# Designing a minibinder against TsaE

The target is the bacterial tRNA threonylcarbamoyladenosine biosynthesis protein TsaE.

Target sequence: MRIELIDESMTRKLGKALARSCPEAPFLVTLTGNLGAGKSHLARAFLKKLGVTDAIPSPTYTLCETYLIRKQLTVSHMDLYRLEDPEELELMGFRDMLDRQGLLIEWPERAGPLLPAADLDLHLMWHDEGRLCALYAKSEKGEQWLDKLKVPKAE

Starting binder sequence: SLRRLIRRIGRRLAKEKKRELRKRYGPNQVELAGARARLRGDRIVFSFMFTQRTKSGRIRYFLIRVTVPRQ

Modelled complex:
């Protein structure tokens, strides 16, 4: 599935639409694409729609931010750009997070073999004057998630 | 022994990095979640995972690497 994101408003609308059809945890979403392609913007829109109310910027050196959204929903937003040794993820209990939480992971390739197949893989790229998001379902849960997705429209 | 030396250096470095994080991001609830060391040639590479719980209940994870000479 490919969605044209003509501006930042469309990226926010996609993040919100994904949140509206979001399955129960655990779930794994990977975000790929060049720096500045809108990965973090989409992730923040998703989190905000799920109920994250504070917009505190992440400090320098932050690998992961974990949000206790409600009793049965914890979601972590991870940026693995600075990860050099995948075994460093074990220091934070990454396998337990995979089993219990929703995970949004930027630069997932840095995790190497520690990262299982995602439910959804989102690839954001520059396209003409805006961006394009390619969405790939990589699991049965991911397929059901895309089936329920209401594709946002410009306007 | 080498293991004992690595642990001693690691504890000292962890305390120093914790103080730096507390100065930079506030003193509250900065905790060491885990540490590991690996040998890379004539150097020791330490990886520290620190957590900080914000007032809103969000948990931040900081990965800090420190490389020191083996000798």
């Amino acid at each position: 599935m490919r969605i044209e994101l003509i501006d930042e408003s469309m990226t926010r609308k996609l993040g919100k639409a994904l949140a509206r059809s979001c399955p129960e945890a655990p779930f794994l979403v990977t975000l790929t694409g060049n720096l500045g392609a809108g990965k973090s913007h989409l992730a923040r829109a998703f989190l905000k729609k799920l109920g994250v109310t504070d917009a505190i910027p992440s400090p320098t050196y932050t690998l992961c931010e974990t949000y206790l959204i409600r009793k049965q929903l914890t979601v972590s937003h991870m940026d693995l750009y600075r990860l050099e040794d995948p075994e460093e993820l074990e220091l934070m209990g990454f396998r337990d997070m995979l089993d219990r939480q929703g995970l949004l992971i930027e630069w997932p390739e840095r995790a190497g073999p520690l990262l299982p197949a995602a439910d959804l893989d989102l690839h954001l790229m520059w396209h003409d004057e805006g961006r394009l998001c390619a969405l790939y379902a990589k699991s049965e849960k991911g397929e059901q998630w895309l089936d329920k997705l209401k594709v946002p429209k410009a306007e | 022994s080498l293991r004992r030396l690595i642990r001693r250096i690691g504890r000292r470095l962890a305390k120093e990095k914790k103080r730096e994080l507390r100065k930079r991001y506030g003193p509250n609830q900065v905790e060491l979640a885990g540490a590991r060391a690996r040998l890379r040639g004539d150097r020791i590479v330490f990886s520290f995972m620190f957590t900080q719980r914000t007032k809103s209940g969000r948990i931040r994870y900081f990965l800090i690497r420190v490389t020191v000479p083996r000798q």

All structures and binding outcomes here are computed predictions, not measurements.

## The binder's sheet and the target's helix

In the binder, Gly34 grazes target Leu91, Ser47 hydrogen-bonds to target Glu88, and Leu63 rests on the target's own Leu63 and Glu88. Which way do G34W, S47H and L63W shift predicted affinity? Sharply downward, so the starting design stays. All three new side chains reach target Leu91, but the binder shifts and its Arg38 loses a salt bridge to target Asp85. The added bulk probably does not fit the original arrangement.

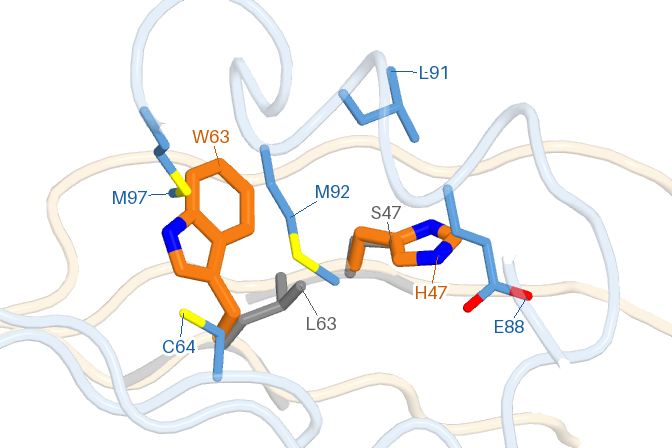
L63W and S47H near target Glu88, Leu91 and Met92, with the old binder laid onto the new pose (old side chains gray, new orange, target blue). The close-ups each come from a single predicted structure, whose polar contacts are dashed; only those that persist from model to model count as bonds in the text.

Binder Arg38 pairs with target Asp85, Met49 covers target Leu63, Leu91 and Met92, and Ser56 hydrogen-bonds to target Asp54. Would R38Y, M49L and S56K be a step backward? Yes, predicted binding is far worse. Lys56 forms a salt bridge with target Asp54, but Tyr38 finds no lasting partner and Leu49 misses target Leu63. A charge pair on the loop apparently cannot repay the losses on the sheet.

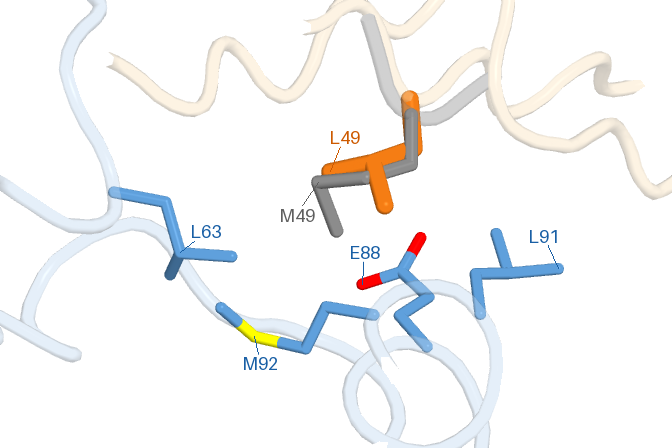
M49L beside target Leu63, Leu91 and Met92.

## The third strand and the acidic patch

On the binder's third strand, Arg58 pairs with target Glu65, Phe62 lies on target Pro59 and Tyr61, and Arg65 pairs with target Glu84 and Glu88. Is a variant with R58A, F62L and R65Y expected to bind better or worse? Better, and all three swaps carry forward. Ala58 retains contact with target Tyr67, Leu62 meets target Tyr61 and Thr62, and Tyr65 hydrogen-bonds to the backbone of target Glu84. Binder Arg36 and Arg38 take over the glutamates Arg65 releases, which may explain why its charge can be spared.

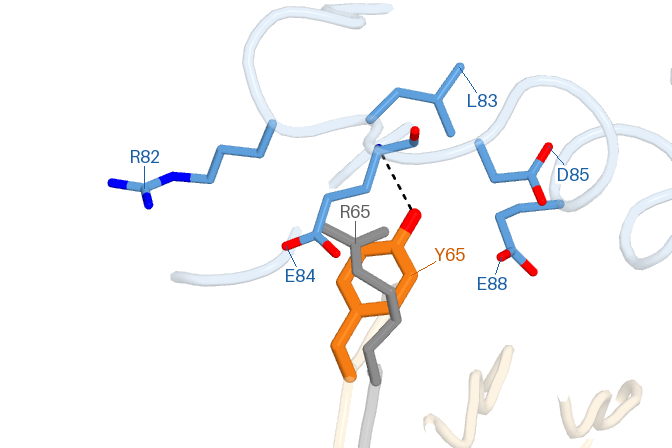
R65Y beside target Arg82, Glu84 and Glu88.

Binder Tyr65 now lies across target Glu84 and Glu88, while Ala33 brushes target Leu91 and Gln52 has no regular partner. Do A33I, Q52V and Y65N leave affinity intact? No, it is predicted to drop. Ile33 and Val52 add little, and Asn65 hydrogen-bonds to target Glu88 but gives up Glu84. Asparagine may be too short to replace the ring.

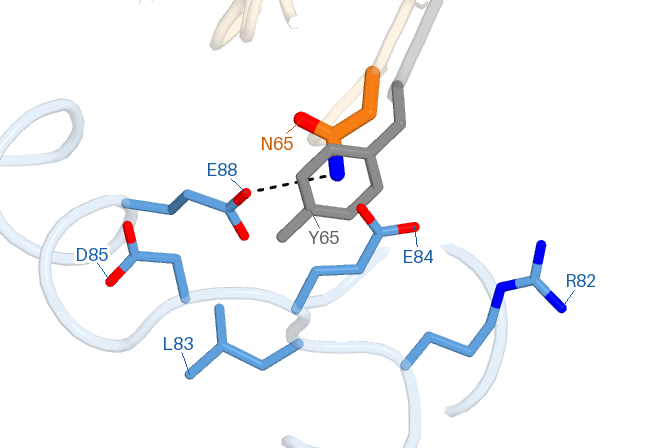
Y65N beside target Glu84, Asp85 and Glu88.

Binder Arg36 forms salt bridges with target Asp85 and Glu88, and binder Ser47 and Leu63 also touch that glutamate. Do R36F, S47D and L63M make the binder stickier? No, far less sticky in the prediction, which cannot place it reliably. New contacts are therefore unknown, but removing a positive charge and adding a negative one beside an acidic patch plausibly causes repulsion.

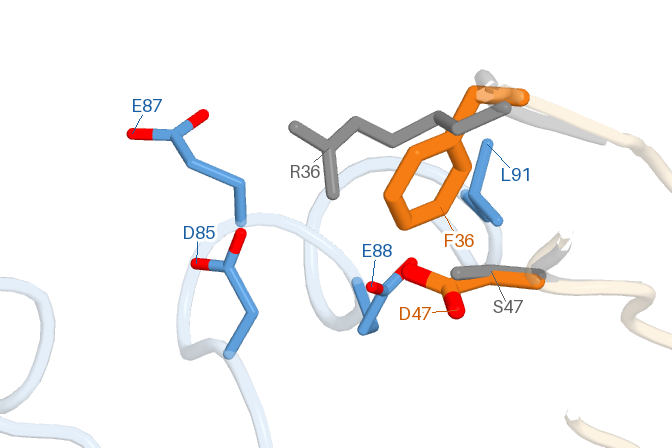
R36F and S47D near target Asp85 and Glu88, with the variant laid onto the earlier design's pose.

## The rim of the interface

Binder Ser56 skims target Asp54, Ala58 touches target Tyr67, and Arg60 pairs with target Glu65. What comes of S56Y, A58Y and R60D? A reduction in predicted binding. Tyr56 reaches target Ile56 and Tyr58 hydrogen-bonds to target Thr53, but Asp60 sits close to target Glu65. Repulsion between those acids probably outweighs the added contacts.

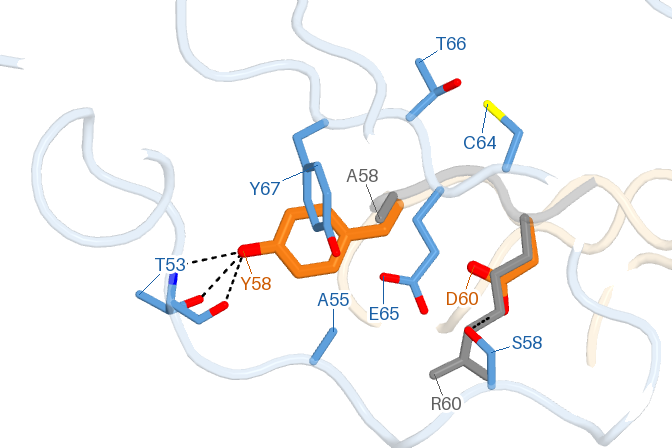
R60D and A58Y near target Thr53, Glu65 and Tyr67.

Tyr25, on the binder's helix, leans on target Pro59; on the first strand, Ala35 grazes target Leu91 and Arg40 has no stable contact. Where do Y25R, A35T and R40M move predicted affinity? Neither up nor down, and the swaps are not kept. Arg25 only brushes target Thr62, Thr35 stays marginal, and Met40 stays unengaged. The ring's contact with the proline seems dispensable.

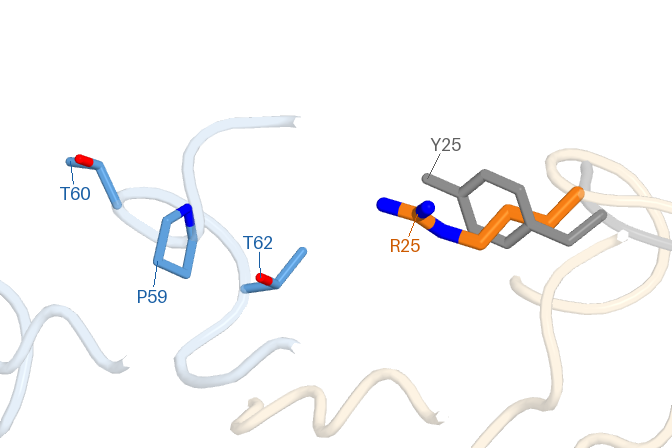
Y25R near target Pro59 and Thr62.

## The hydrophobic center

Binder Met49 spans target Leu63, Leu91 and Met92, with Ala35 at the fringe, while binder Tyr61 pairs backbones with target Leu63 and Cys64. Would A35Q, M49V and Y61R set the design back? Yes, modelled binding worsens. Arg61 preserves the pairing and Gln35 stays peripheral, but Val49 holds only target Leu91. Valine's shorter reach is a likely contributor.

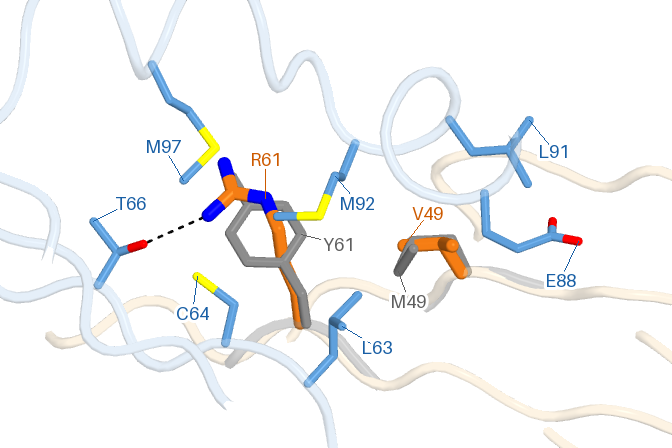
Y61R and M49V near target Leu63, Cys64, Leu91 and Met92.

Take binder Met49 on that same patch, along with Tyr25 on target Pro59 and Gly34 beside target Leu91. Do Y25M, G34W and M49Y give better or worse binding than the best design so far? Much worse, by prediction. Trp34 settles on target Glu88 and Leu91, but Met25 and Tyr49 hardly reach the target, and binder Arg36 loses target Leu91. Rigid rings may follow this surface less well than a flexible methionine.

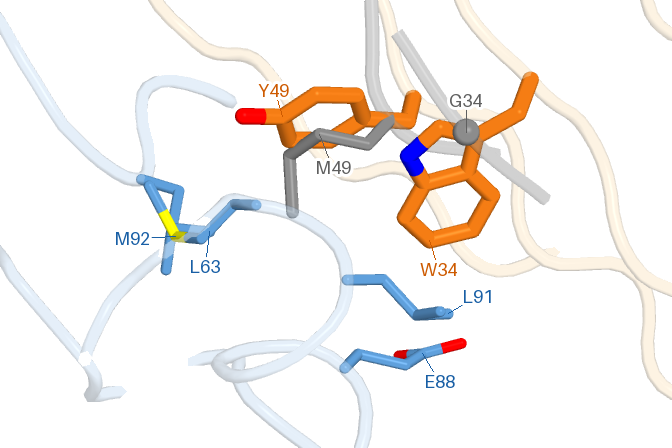
M49Y and G34W near target Leu63, Glu88 and Leu91.

Binder Leu63 nestles against target Leu63 and Glu88, whereas Thr54 only skims target Asp54 and Arg40 is unpartnered. Does affinity survive R40Y, T54V and L63R? No, computed affinity falls steeply, and no dependable bound arrangement emerges. Despite the acids nearby, arginine may be a poor fit for this partly hydrophobic spot.

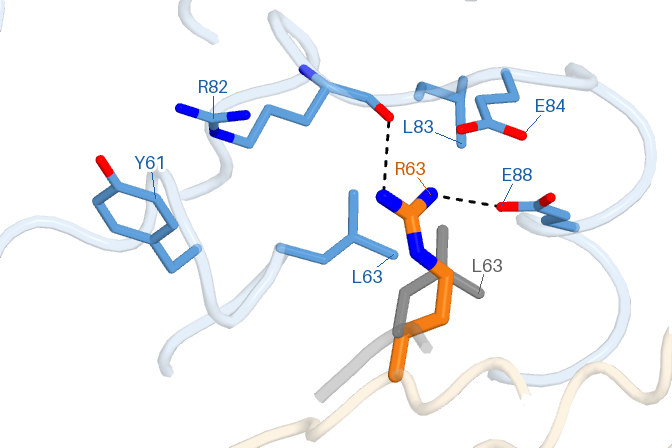
L63R near target Leu63, Leu83 and Glu88.

## The paired strands and flanking charges

Binder Arg36 pairs with target Asp85 and Glu88, Arg60 pairs with target Glu65, and Ile59 shares a backbone hydrogen bond with target Thr66. Do R36T, I59M and R60E tighten the grip? No, it is predicted to loosen greatly. Met59 keeps the backbone bond, but Thr36 loses the salt bridges and Glu60 faces target Glu65. Poorer charge matching at both sites is the likely cause.

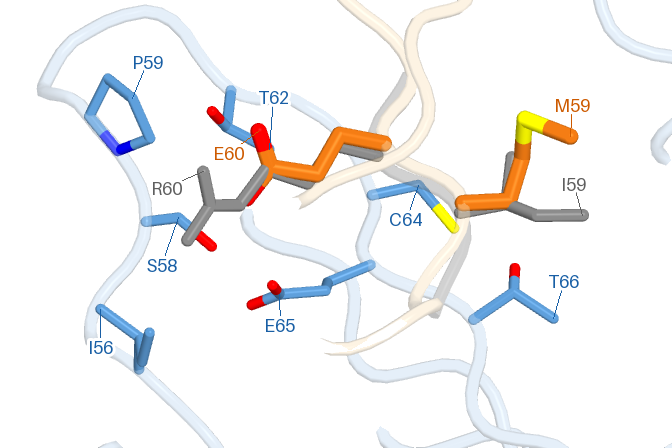
R60E and I59M near target Thr62, Glu65 and Thr66.

On either side of binder Arg60 and its salt bridge, Ala58 touches target Tyr67 and Ile64 touches target Tyr61. What is the result of A58S, R60D and I64W? A large reduction in predicted binding, with no trustworthy placement of the binder. An acid near target Glu65 is again suspect, and the bulky tryptophan may compound the problem.

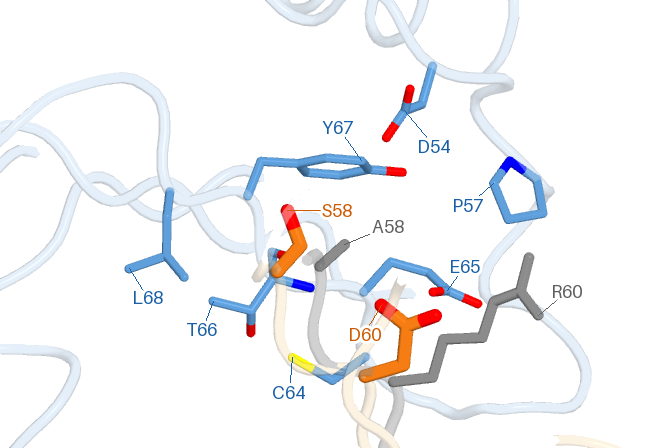
R60D and A58S near target Glu65 and Tyr67.

Binder Arg36 and Arg60 both hold target acids, and Leu62 sits on target Tyr61 and Thr62. In which direction do R36E, R60P and L62F send expected affinity? Far downward, leaving the complex too uncertain to read contacts from. Glu36 probably repels the acidic patch, while proline, which lacks a backbone amide hydrogen, may distort the third strand.

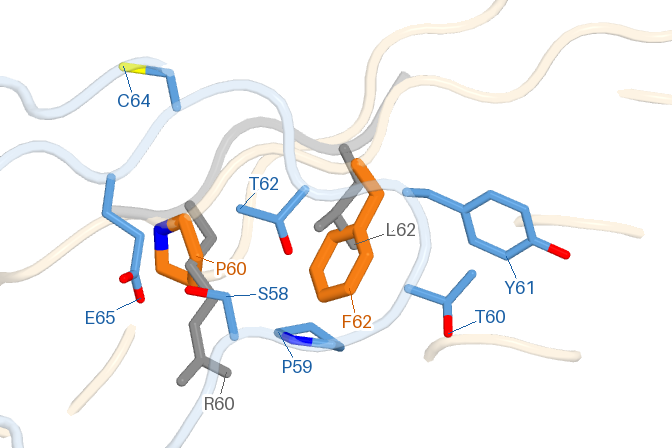
R60P and L62F near target Tyr61, Thr62 and Glu65, with the variant laid onto the earlier design's pose.

Besides its salt bridges, binder Arg36 lies along target Glu87 and Leu91. Ala35 grazes that leucine, and binder Leu63 meets target Leu63. Would A35L, R36Y and L63I lose ground? Yes, a great deal of predicted affinity. Leu35 adds little, Tyr36 offers target Asp85 a hydrogen bond without a charge, and Ile63 loses target Leu63. Both charge and side-chain shape may matter here.

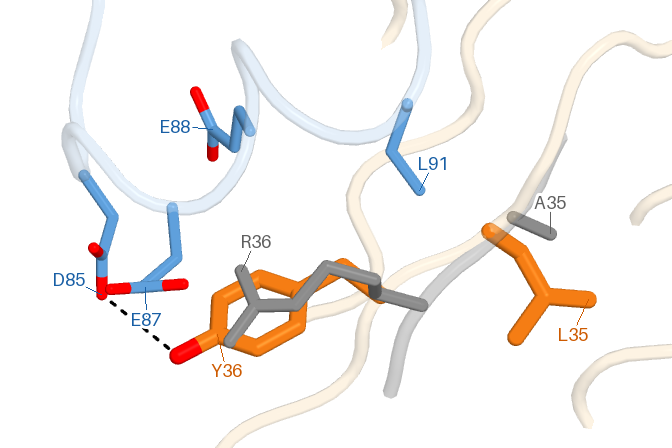
R36Y and A35L near target Asp85, Glu87 and Leu91.

Binder Thr54 skims target Asp54, Arg60 contacts target Pro59 and Glu65, and Leu62 contacts target Tyr61 and Thr62. Should we expect T54A, R60Y and L62S to bind better or worse? Neither; the prediction is about the same, and the best design so far stands. Ala54 remains marginal, Ser62 keeps target Tyr61, and Tyr60 lies against target Pro57 and Glu65. The salt bridge appears replaceable, perhaps because the ring's packing compensates.

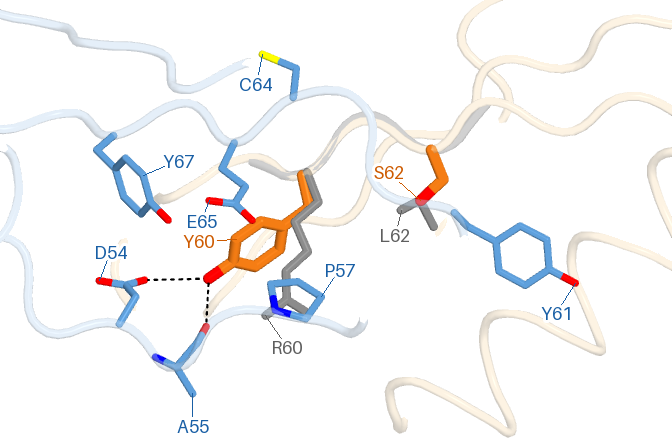
R60Y and L62S near target Pro57, Tyr61 and Glu65.

Binder Ile59 and Tyr61 bond to the target's backbone, Tyr61 also presses on target Cys64 and Met92, and Gln52 is unengaged. Do Q52Y, I59R and Y61F preserve affinity? No, modelled affinity drops. Arg59 and Phe61 retain those contacts and Tyr52 just reaches target Pro59, although binder Leu63 slips off target Leu63. The contacts offer no clear explanation.

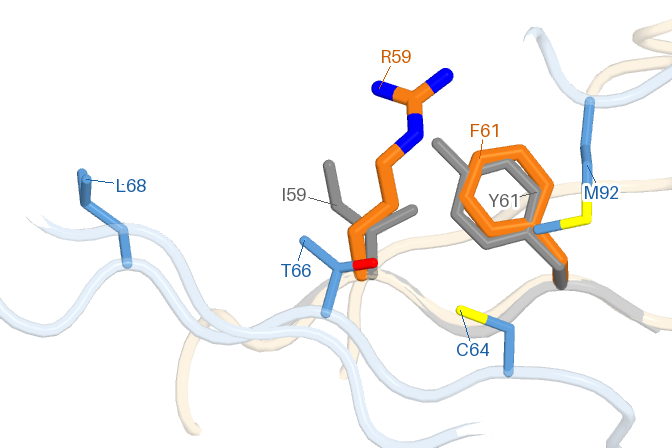
Y61F and I59R near target Cys64, Thr66 and Met92.

Binder Arg36 holds target Asp85 and Glu88, Arg60 holds target Glu65, and Tyr65 bonds to the backbone of target Glu84. Is the binder stickier with R36Y, R60H and Y65K? No, it is predicted to be less sticky. Lys65 gains salt bridges to target Glu84 and Glu88, but Tyr36 and His60 make none, and binder Met49 and Leu63 both lose target Leu63. The relocated charge seemingly cannot cover these losses.

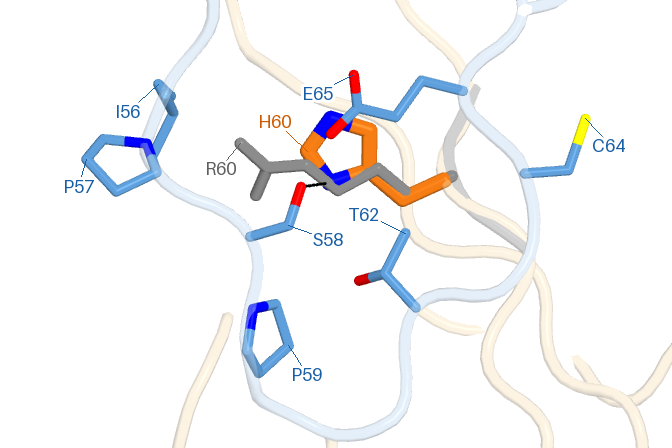
R60H near target Pro59, Thr62 and Glu65.

## Small residues on the sheet and the outer surface

Binder Ser47 hydrogen-bonds to target Glu88, while Leu5 in the helix and Pro27 in a loop make no lasting target contact. What do L5R, P27A and S47A do to binding? They bring a predicted improvement, and all three carry forward. Ala47 rests against target Glu88, while Arg5 and Ala27 remain unengaged. Binder Ile59 gains target Leu68, and the backbone bond of binder Leu63 moves from target Tyr61 to Thr62. The strand may seat better, though no single swap can be credited.

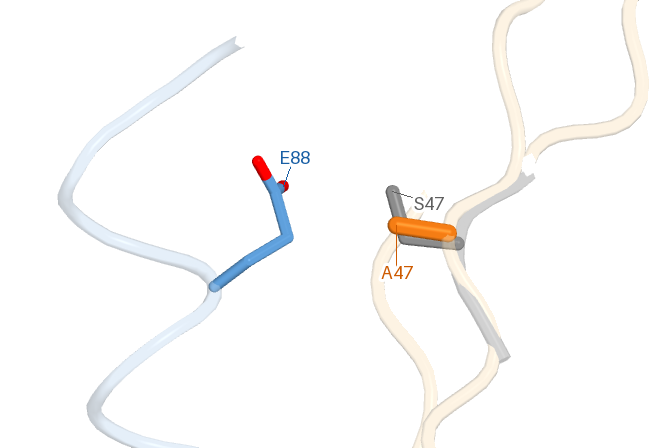
S47A beside target Glu88.

Binder Ala35 still brushes target Leu91, and Val68 and Arg70, near the chain's end, have no regular partners. Which way do A35S, V68T and R70K push predicted affinity? In neither direction, so they are not kept. Ser35 touches as lightly as alanine, and Thr68 and Lys70 remain unpartnered. These mild swaps probably lie too far out to matter.

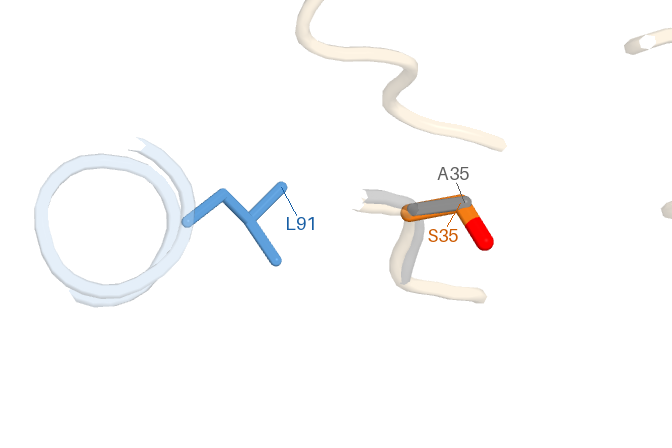
A35S beside target Leu91.

## The whole interface

The best design overall carries L5R, P27A, S47A, R58A, F62L and R65Y. It is predicted to bind better than the starting design, with a confidently modelled interface.

Final binder sequence: SLRRRIRRIGRRLAKEKKRELRKRYGANQVELAGARARLRGDRIVFAFMFTQRTKSGAIRYLLIYVTVPRQ

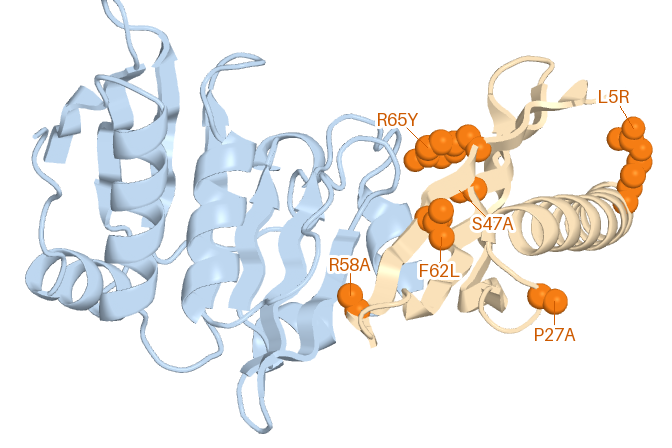
The final complex, with the target pale blue, the binder pale orange and side chains that differ from the start as orange spheres.

So what does TsaE want from a binder? The predictions favor a strand that pairs with its backbone, here through binder Ile59, Tyr61 and Leu63, which bond along target Thr62 to Thr66. Beside it they favor well-fitted hydrophobic side chains: a long, flexible Met49 over target Leu63, Leu91 and Met92, and leucine at binder position 63.

At the acidic patch of target Glu84, Asp85 and Glu88, they favor arginines at binder positions 36 and 38, tyrosine at 65, and a small, neutral residue at 47. Binder position 60, facing target Glu65, accepts arginine or tyrosine.

The predictions disfavor acids at binder positions 36, 47 and 60, proline in the pairing strand, tryptophan at 34, and replacements for Met49, Tyr61 or Leu63. Because the swaps come in groups, each of these preferences is an inference, firmest where different variants agree.